Designing a minibinder against ribosome-binding factor A

Our target was ribosome-binding factor A from Clostridia: MKIRSFMAKYRLQRINDEIVREMTRILRQVKDPRVTSYMTVVTGCDISPDFKYAKIYYSFLDPADETEAALIRAEIKKGLISAHGFIRRELAAGLNLRVTPELTFVADTSAEYGSHVDAVLKQIKAEDEARPKPAADEAEPAE

We started from this minibinder: QRFYFKFRRGYNVYIPLSDDKLIRLYLLPDGNVKVVVYEYDGKSEKVLKEYEVPAKYVFALVKKLIKEQ

Computed backbone of the complex, before any changes:
């Protein structure tokens, strides 16, 4: 019982990882400028246990402020949706699954890297000491 | 104020480079980002190039690597 439950969870994690890598390869073939104008990344996948549905989490590497980031996420989503048929067809060709899942593209707000969490933390820390510095900014966001 | 992608310990980020090449990005304990260019055929990986850079230089490095294709 426990062994089979562990093995089932392990298989879903492996499938999610495989989908992320395959999506990365497929993204290179997407020509829509709303996707290609940015360094778009797939950060995760959450496939349903019956394999009918998969959430594809995405983000981007380009530097941006909070307002720009919201606009970029919306543009990337529009481009991914526009290319949905192509992406799904390529994913079906590249995966060893009995059924190709329907894809939903979800902006990965957790990968906005504490811009969401940082907003809360900055409010707390701005009252005492921690604040980004122009010179320290070169190291701070990575630290 | 500029924000950029914040790498997390234990997470990989992948960037497409060519038909069979990917870039794998991940955070190192010292705060630098490991950047690995590799060939991936769906089953095996072959490392071609490796870099270690502060996170703030990752975007510029990846952009350069893409342009070199």
């Amino acid at each position: 019982m426990k062994i089979r439950s562990f093995m089932a969870k392990y298989r879903l994690q492996r499938i999610n990882d495989e989908i992320v890598r395959e999506m990365t390869r497929i993204l290179r073939q997407v020509k829509d400028p709303r996707v290609t104008s940015y360094m778009t990344v797939v950060t995760g996948c959450d496939i349903s246990p019956d394999f009918k549905y998969a959430k594809i989490y995405y983000s981007f590497l380009d530097p941006a402020d909070e307002t720009e980031a919201a606009l970029i996420r919306a543009e990337i989503k529009k481009g991914l949706i526009s290319a949905h048929g192509f992406i799904r067809r390529e994913l079906a060709a590249g995966l060893n699954l009995r059924v190709t899942p329907e894809l939903t593209f979800v902006a990965d707000t957790s990968a906005e890297y504490g811009s969401h969490v940082d907003a809360v933390l900055k409010q707390i820390k701005a009252e005492d000491e921690a604040r980004p510095k122009p010179a320290a900014d070169e190291a701070e966001p990575a630290e | 104020q500029r924000f950029y992608f914040k790498f997390r310990r234990g997470y990989n980020v992948y960037i497409p480079l060519s038909d069979d090449k990917l870039i794998r990005l991940y955070l190192l304990p010292d705060g630098n980002v490991k950047v690995v260019v590799y060939e991936y055929d769906g089953k095996s990986e072959k490392v071609l190039k490796e870099y270690e850079v502060p996170a703030k230089y990752v975007f510029a490095l990846v952009k350069k690597l893409i342009k070199e294709q």

Every structure and outcome here came from computer prediction, and none was checked by experiment.

The first trial was P16T, and this variant was probably a stronger binder than the starting design. In the binder's first strand, proline had rested against target T24 and R28. Threonine still leaned on R28 and now hydrogen bonded to the backbone of T24, something proline has no donor for. That may explain the gain, although binder R8 also found a hydrogen bond to target S110, while binder R2 lost its salt bridge to target E68. This became the working design.

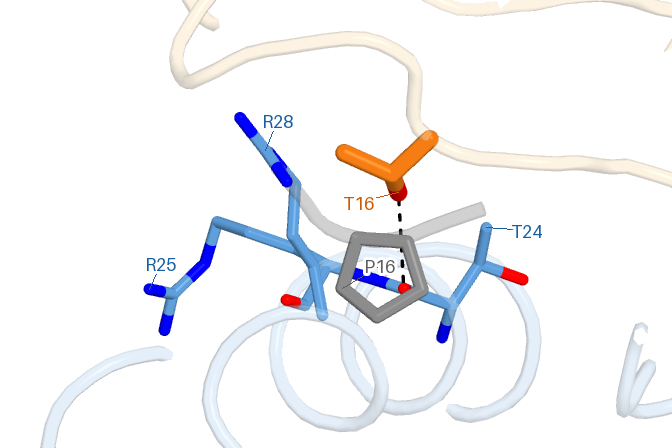
P16T beside target T24, R25 and R28, with the old side chain in gray, the new one in orange and target residues in blue. The close-ups each come from a single predicted structure, whose polar contacts are dashed; the description keeps to bonds found in a majority of the models.

Next door, following I15M, the binder was predicted to hold the target more tightly. Isoleucine had touched target M39, V41 and L61, and methionine kept M39 and V41. The pose shifted, and although T16 lost its new hydrogen bond, binder Y14 now paired backbone to backbone with target V42. Perhaps the flexible, unbranched side chain let the two strands settle together. We carried M15 forward.

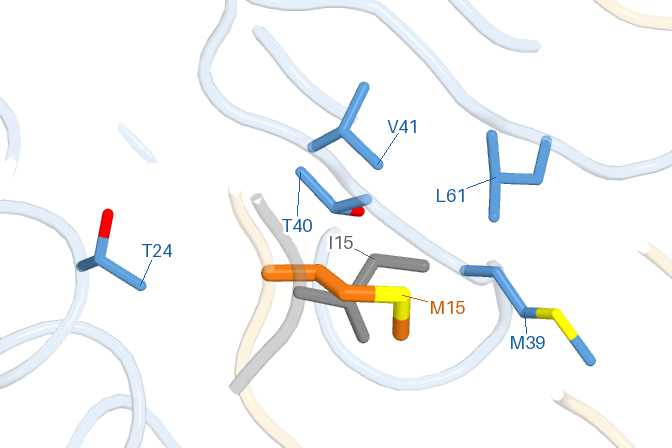
I15M near target M39, V41 and L61, with the old binder laid onto the new pose.

Then came Y11R/F59Y, and modelled binding rose. In a binder loop, Y11 had made no lasting contact, whereas arginine hydrogen bonded to target S110. On the binder's helix, tyrosine kept the phenylalanine's contacts with target M39, D62 and P63 but let go of L61. The pose moved, and binder R8 gave up bonds to target D108 and S110. We could not credit either edit alone, and both joined the working design.

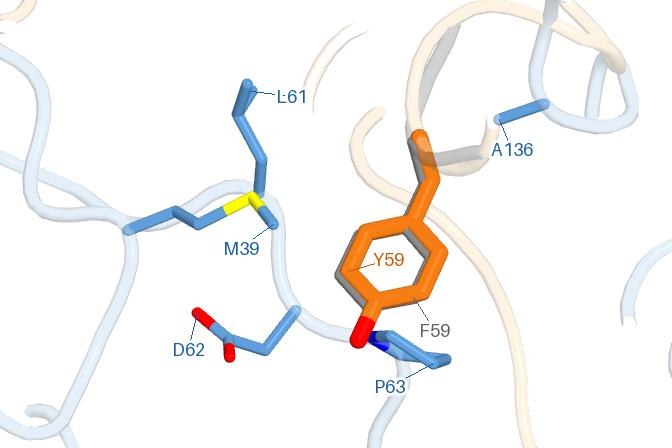
F59Y near target M39, L61, D62 and P63, with the old binder laid onto the new pose.

As a result of F5L/K21Q, a great deal of predicted affinity was lost. Binder F5, in the opening loop, had spread across target S59, L61, A111 and Y113, but leucine reached only L61. Binder K21, also in a loop, had just grazed target R28, and glutamine made no lasting contact. Losing the broad ring seemed the likelier cause, though the edits were never separated.

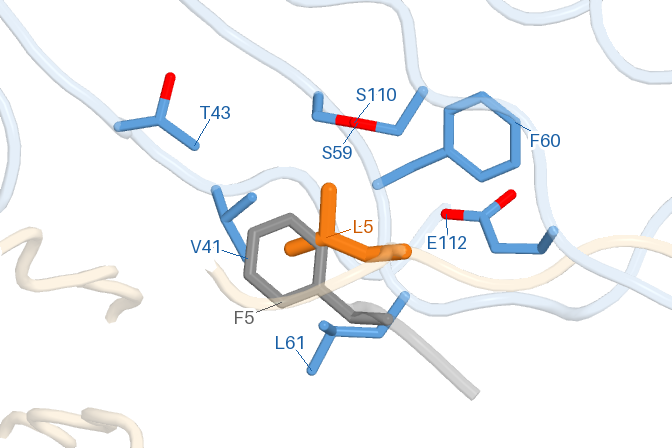
F5L among target residues including S59, L61, S110 and E112.

With Y40L/Y59H, computed affinity seemed far lower than that of the working design. Binder Y40, on the third strand, had lain against target R21 and R25 and hydrogen bonded to E22. Leucine, with neither ring nor hydroxyl, only brushed R25. On the helix, histidine kept target M39 and P63 but lost D62. Either change could have hurt.

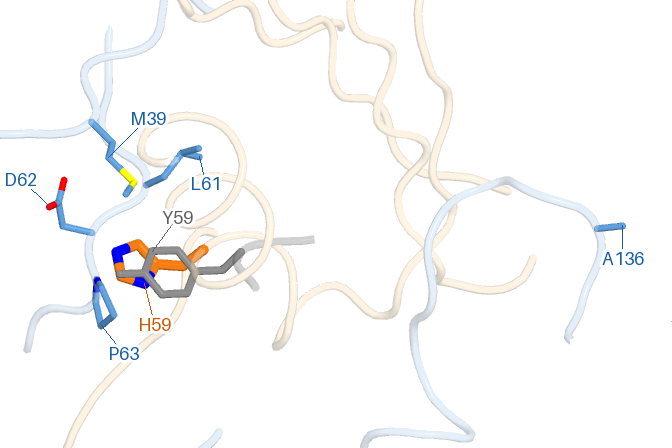
Y59H near target M39, L61, D62 and P63.

Y14L was predicted to be a strongly affinity-reducing change. In the first strand, tyrosine had covered V20 and T24 on a target helix while its backbone paired with target V42. Leucine kept only T24, and the pose shifted. Leucine has the same backbone groups, so I would infer that the ring helped hold the strand where it could pair.

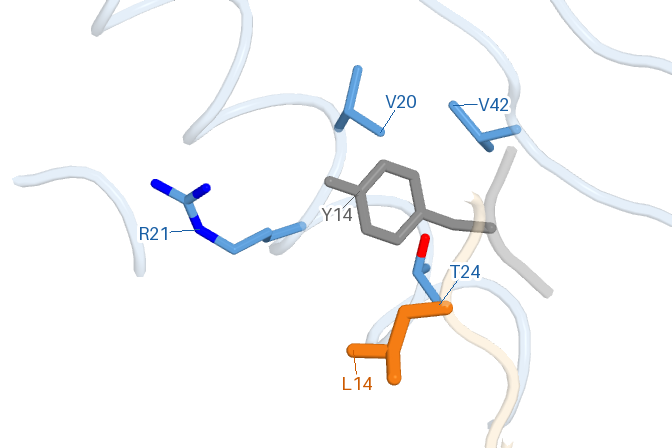
Y14L with target V20, R21, T24 and V42.

Against the working design, V13A was probably an equally good binder. On the same binder strand, valine had touched target V41 and T43, and alanine kept just V41. The contact with T43 was apparently dispensable. With nothing gained, we kept valine.

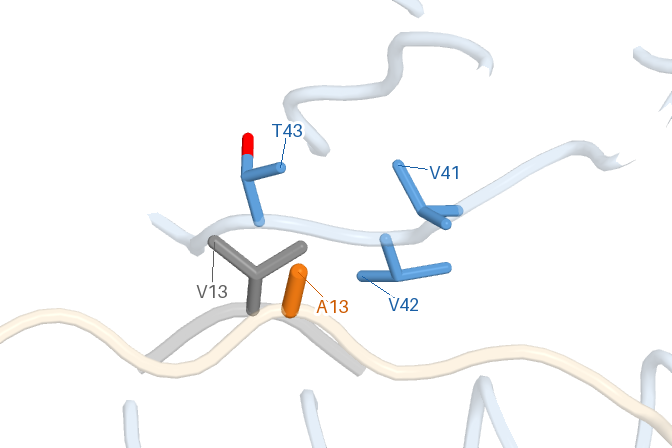
V13A beside target V41, V42 and T43.

Following D19F, the binder was expected to bind much less tightly. The backbone of this binder loop residue had hydrogen bonded to target R28. Phenylalanine lost that bond and merely skimmed target R25. Aspartate suits tight turns and complements nearby arginines, so the bulky, neutral ring may have disturbed both the loop's shape and the charge balance.

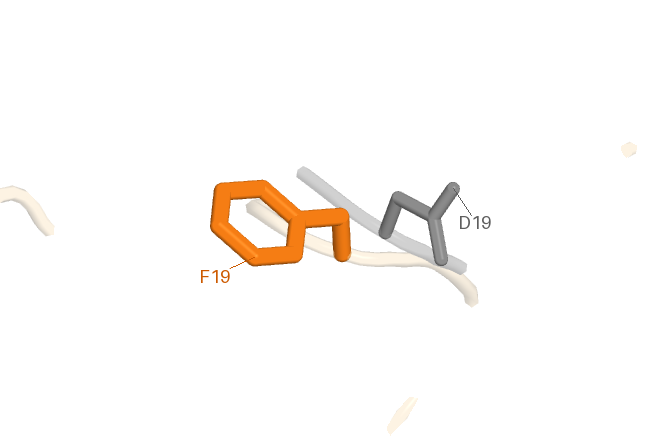
D19F, with the old binder laid onto the new pose and no target residue close enough to draw.

We tried F7L, and modelled binding dropped steeply. With leucine in this binder loop, the complex could no longer be placed reliably. Phenylalanine had only grazed target L61, so direct contacts did not explain the result. The ring may have supported the loop itself.

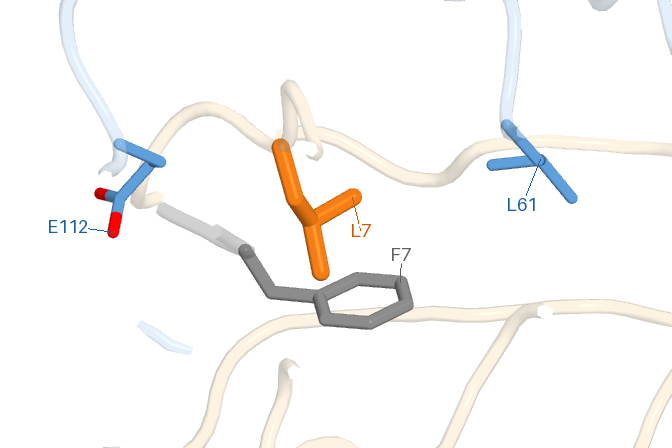
F7L near target L61 and E112.

As a result of S18G, some predicted affinity was lost. Serine and glycine both just brushed target R28 from the loop after the binder's first strand, so the contacts offered no explanation. Glycine may have made that loop too flexible.

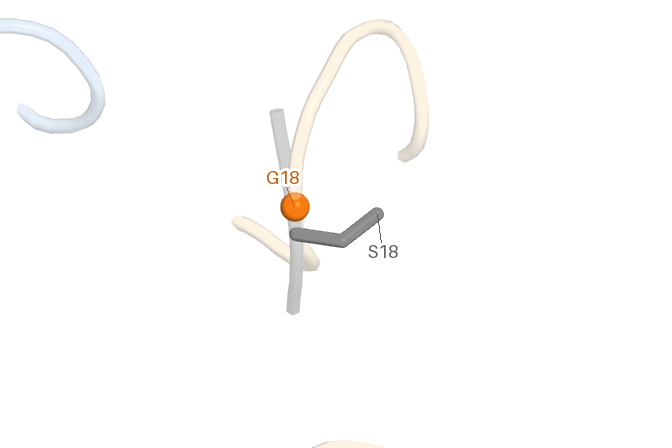
S18G, with no target residue close enough to draw.

For Y14L/K46V, computed affinity appeared much lower. The binder took a different pose, in which L14 touched target R21 and T24 and made a backbone hydrogen bond to T24, but lacked the tyrosine's contact with V20 and pairing with V42. Position 46, on the binder's fourth strand, stayed clear of the target with either residue. Y14L alone had already brought a large predicted loss, and K46V did not rescue it.

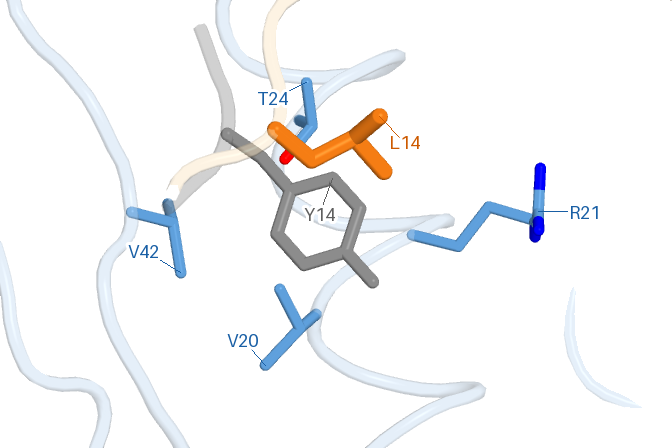
Y14L from the Y14L/K46V variant, with target V20, R21, T24 and V42.

N12D came out in the prediction as a change that sharply reduced affinity. Just before the binder's first strand, both residues made only glancing contact with target V42 and T43. The pose shifted, however, parting binder Y4 from target P63 and binder F5 from target A111, while binder E45 gained a salt bridge to target R21. Perhaps a negative charge was unwelcome here, but the local contacts did not show why.

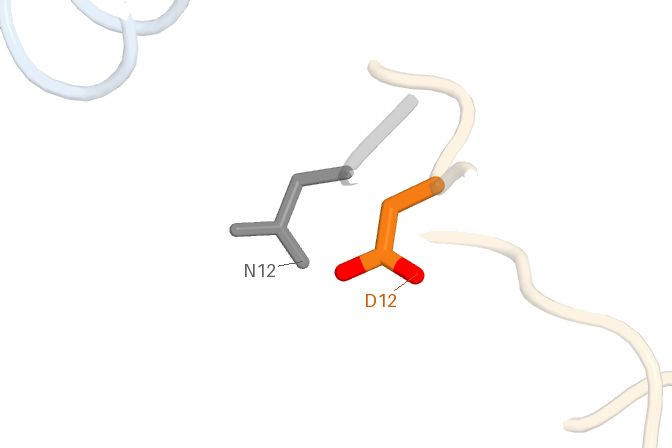
N12D, with no target residue close enough to draw.

Compared with the working design, F3P/Y14L was probably a far weaker binder. In the opening loop, F3 had paired its backbone with target A64 and lain against D65, Y113 and G114. Proline, which lacks a backbone NH, lost the pairing and touched only A64 and D65. Binder L14 reached only target R21, again without pairing to V42. Since Y14L was costly by itself, the proline's share remained unknown.

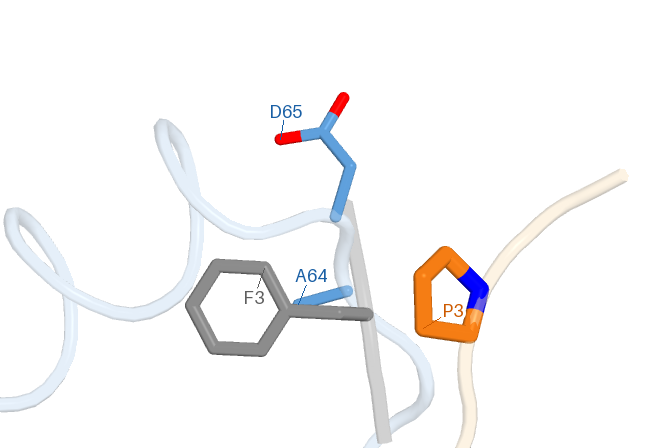
F3P beside target A64 and D65, with the old binder laid onto the new pose.

Following Y57R, the binder was predicted to bind less tightly. Neither residue at this helix position held a steady contact with the target. As the pose shifted, binder K6 gained a salt bridge to target D118, but binder T16 left target L27 and binder L22 left target R28. The effect was presumably indirect.

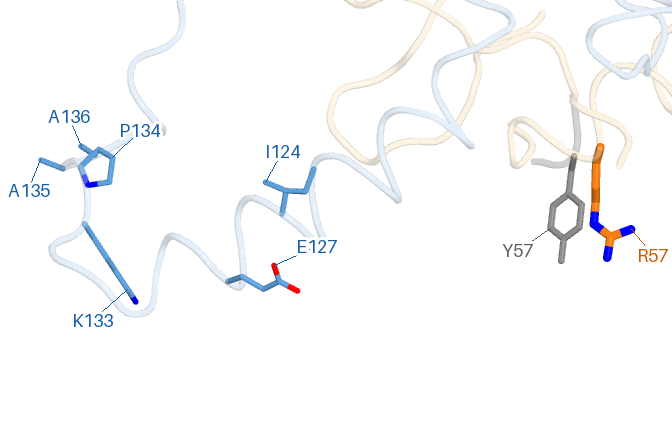
Y57R near target I124, E127 and K133 through A136.

We tried K67Y, near the end of the binder's helix, and modelled binding fell. Neither lysine nor tyrosine engaged the target steadily, so the ring added no interface. Binder L22 again slipped off target R28, but nothing at the edited position explained that.

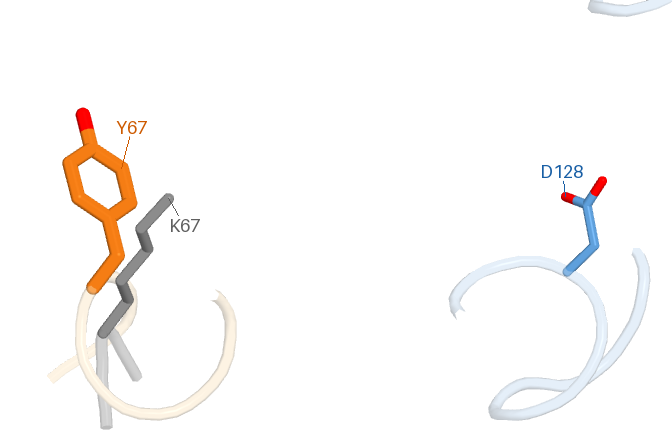
K67Y near target D128.

As a result of V58Q, much of the predicted affinity was lost, and no dependable pose emerged. Valine, on the binder's helix, had made no lasting contact with the target. It may have belonged to the binder's own hydrophobic core, where a longer, polar glutamine would fit poorly.

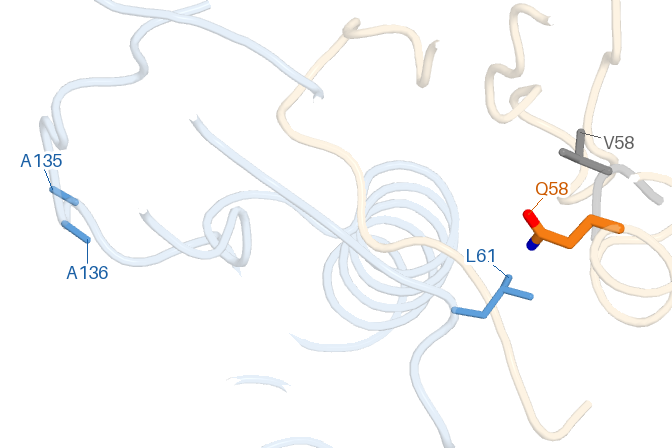
V58Q near target L61, A135 and A136.

The computed affinity of F3I/V62L seemed far below that of the working design. Isoleucine kept the backbone pairing with target A64 but traded the ring's contacts with D65, Y113 and G114 for E66. On the binder's helix, leucine kept target M39 and added L61. The missing ring or crowding by the larger leucine could have been responsible, and the trial did not distinguish them.

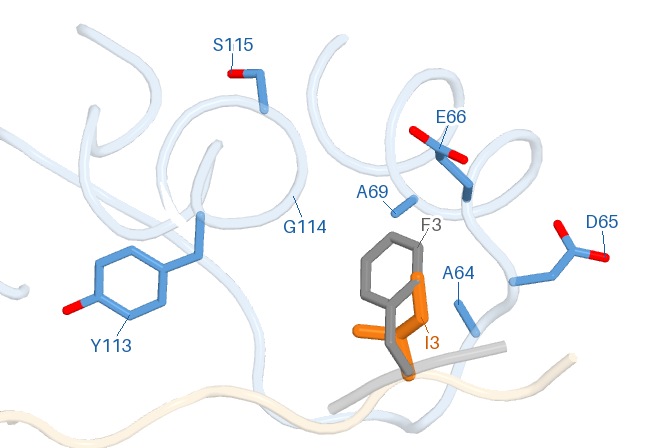
F3I among target residues including A64, D65, E66, Y113 and G114.

M15F/T16K was predicted to reduce affinity severely, and it left the binder without a trustworthy pose. In the first strand, methionine had fitted against target M39 and V41, and threonine against T24, L27 and R28. A rigid ring may have been too bulky, or lysine may have been repelled by R28, or both.

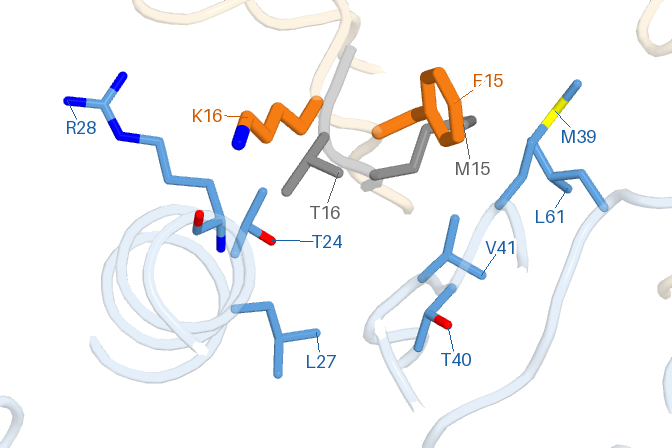
M15F/T16K near target T24, L27, R28, M39, V41 and L61.

The best design overall was therefore Y11R/I15M/P16T/F59Y, with a confidently modelled interface and far better predicted binding than the start: QRFYFKFRRGRNVYMTLSDDKLIRLYLLPDGNVKVVVYEYDGKSEKVLKEYEVPAKYVYALVKKLIKEQ

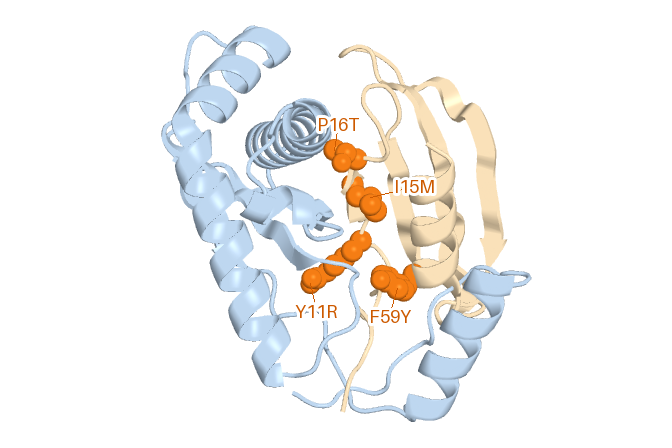
The final complex, with the target in pale blue, the binder in pale orange and the side chains changed from the start as orange spheres.

So what did this target want? The predictions favored a binder strand paired with target V42, carrying aromatic Y14 against target V20 and T24, flexible M15 against M39 and V41, and small, polar T16 beside L27 and R28. Position 13 tolerated a smaller side chain. Around that strand, the favored design placed the rings of F3 and F5 against target Y113, R11 by target S110, and Y40 against target R21, E22 and R25. Its helix covered target M39 with Y59, V62, K63 and I66. Several of those preferences rested only on paired edits or on contacts.

The predictions argued against trading interface rings for smaller aliphatic side chains, most clearly at Y14, and against a negative charge at 12, glycine at 18 or a bulky ring at 19. They also favored keeping F7, Y57, V58 and K67, which mattered in the models despite making little or no contact with the target.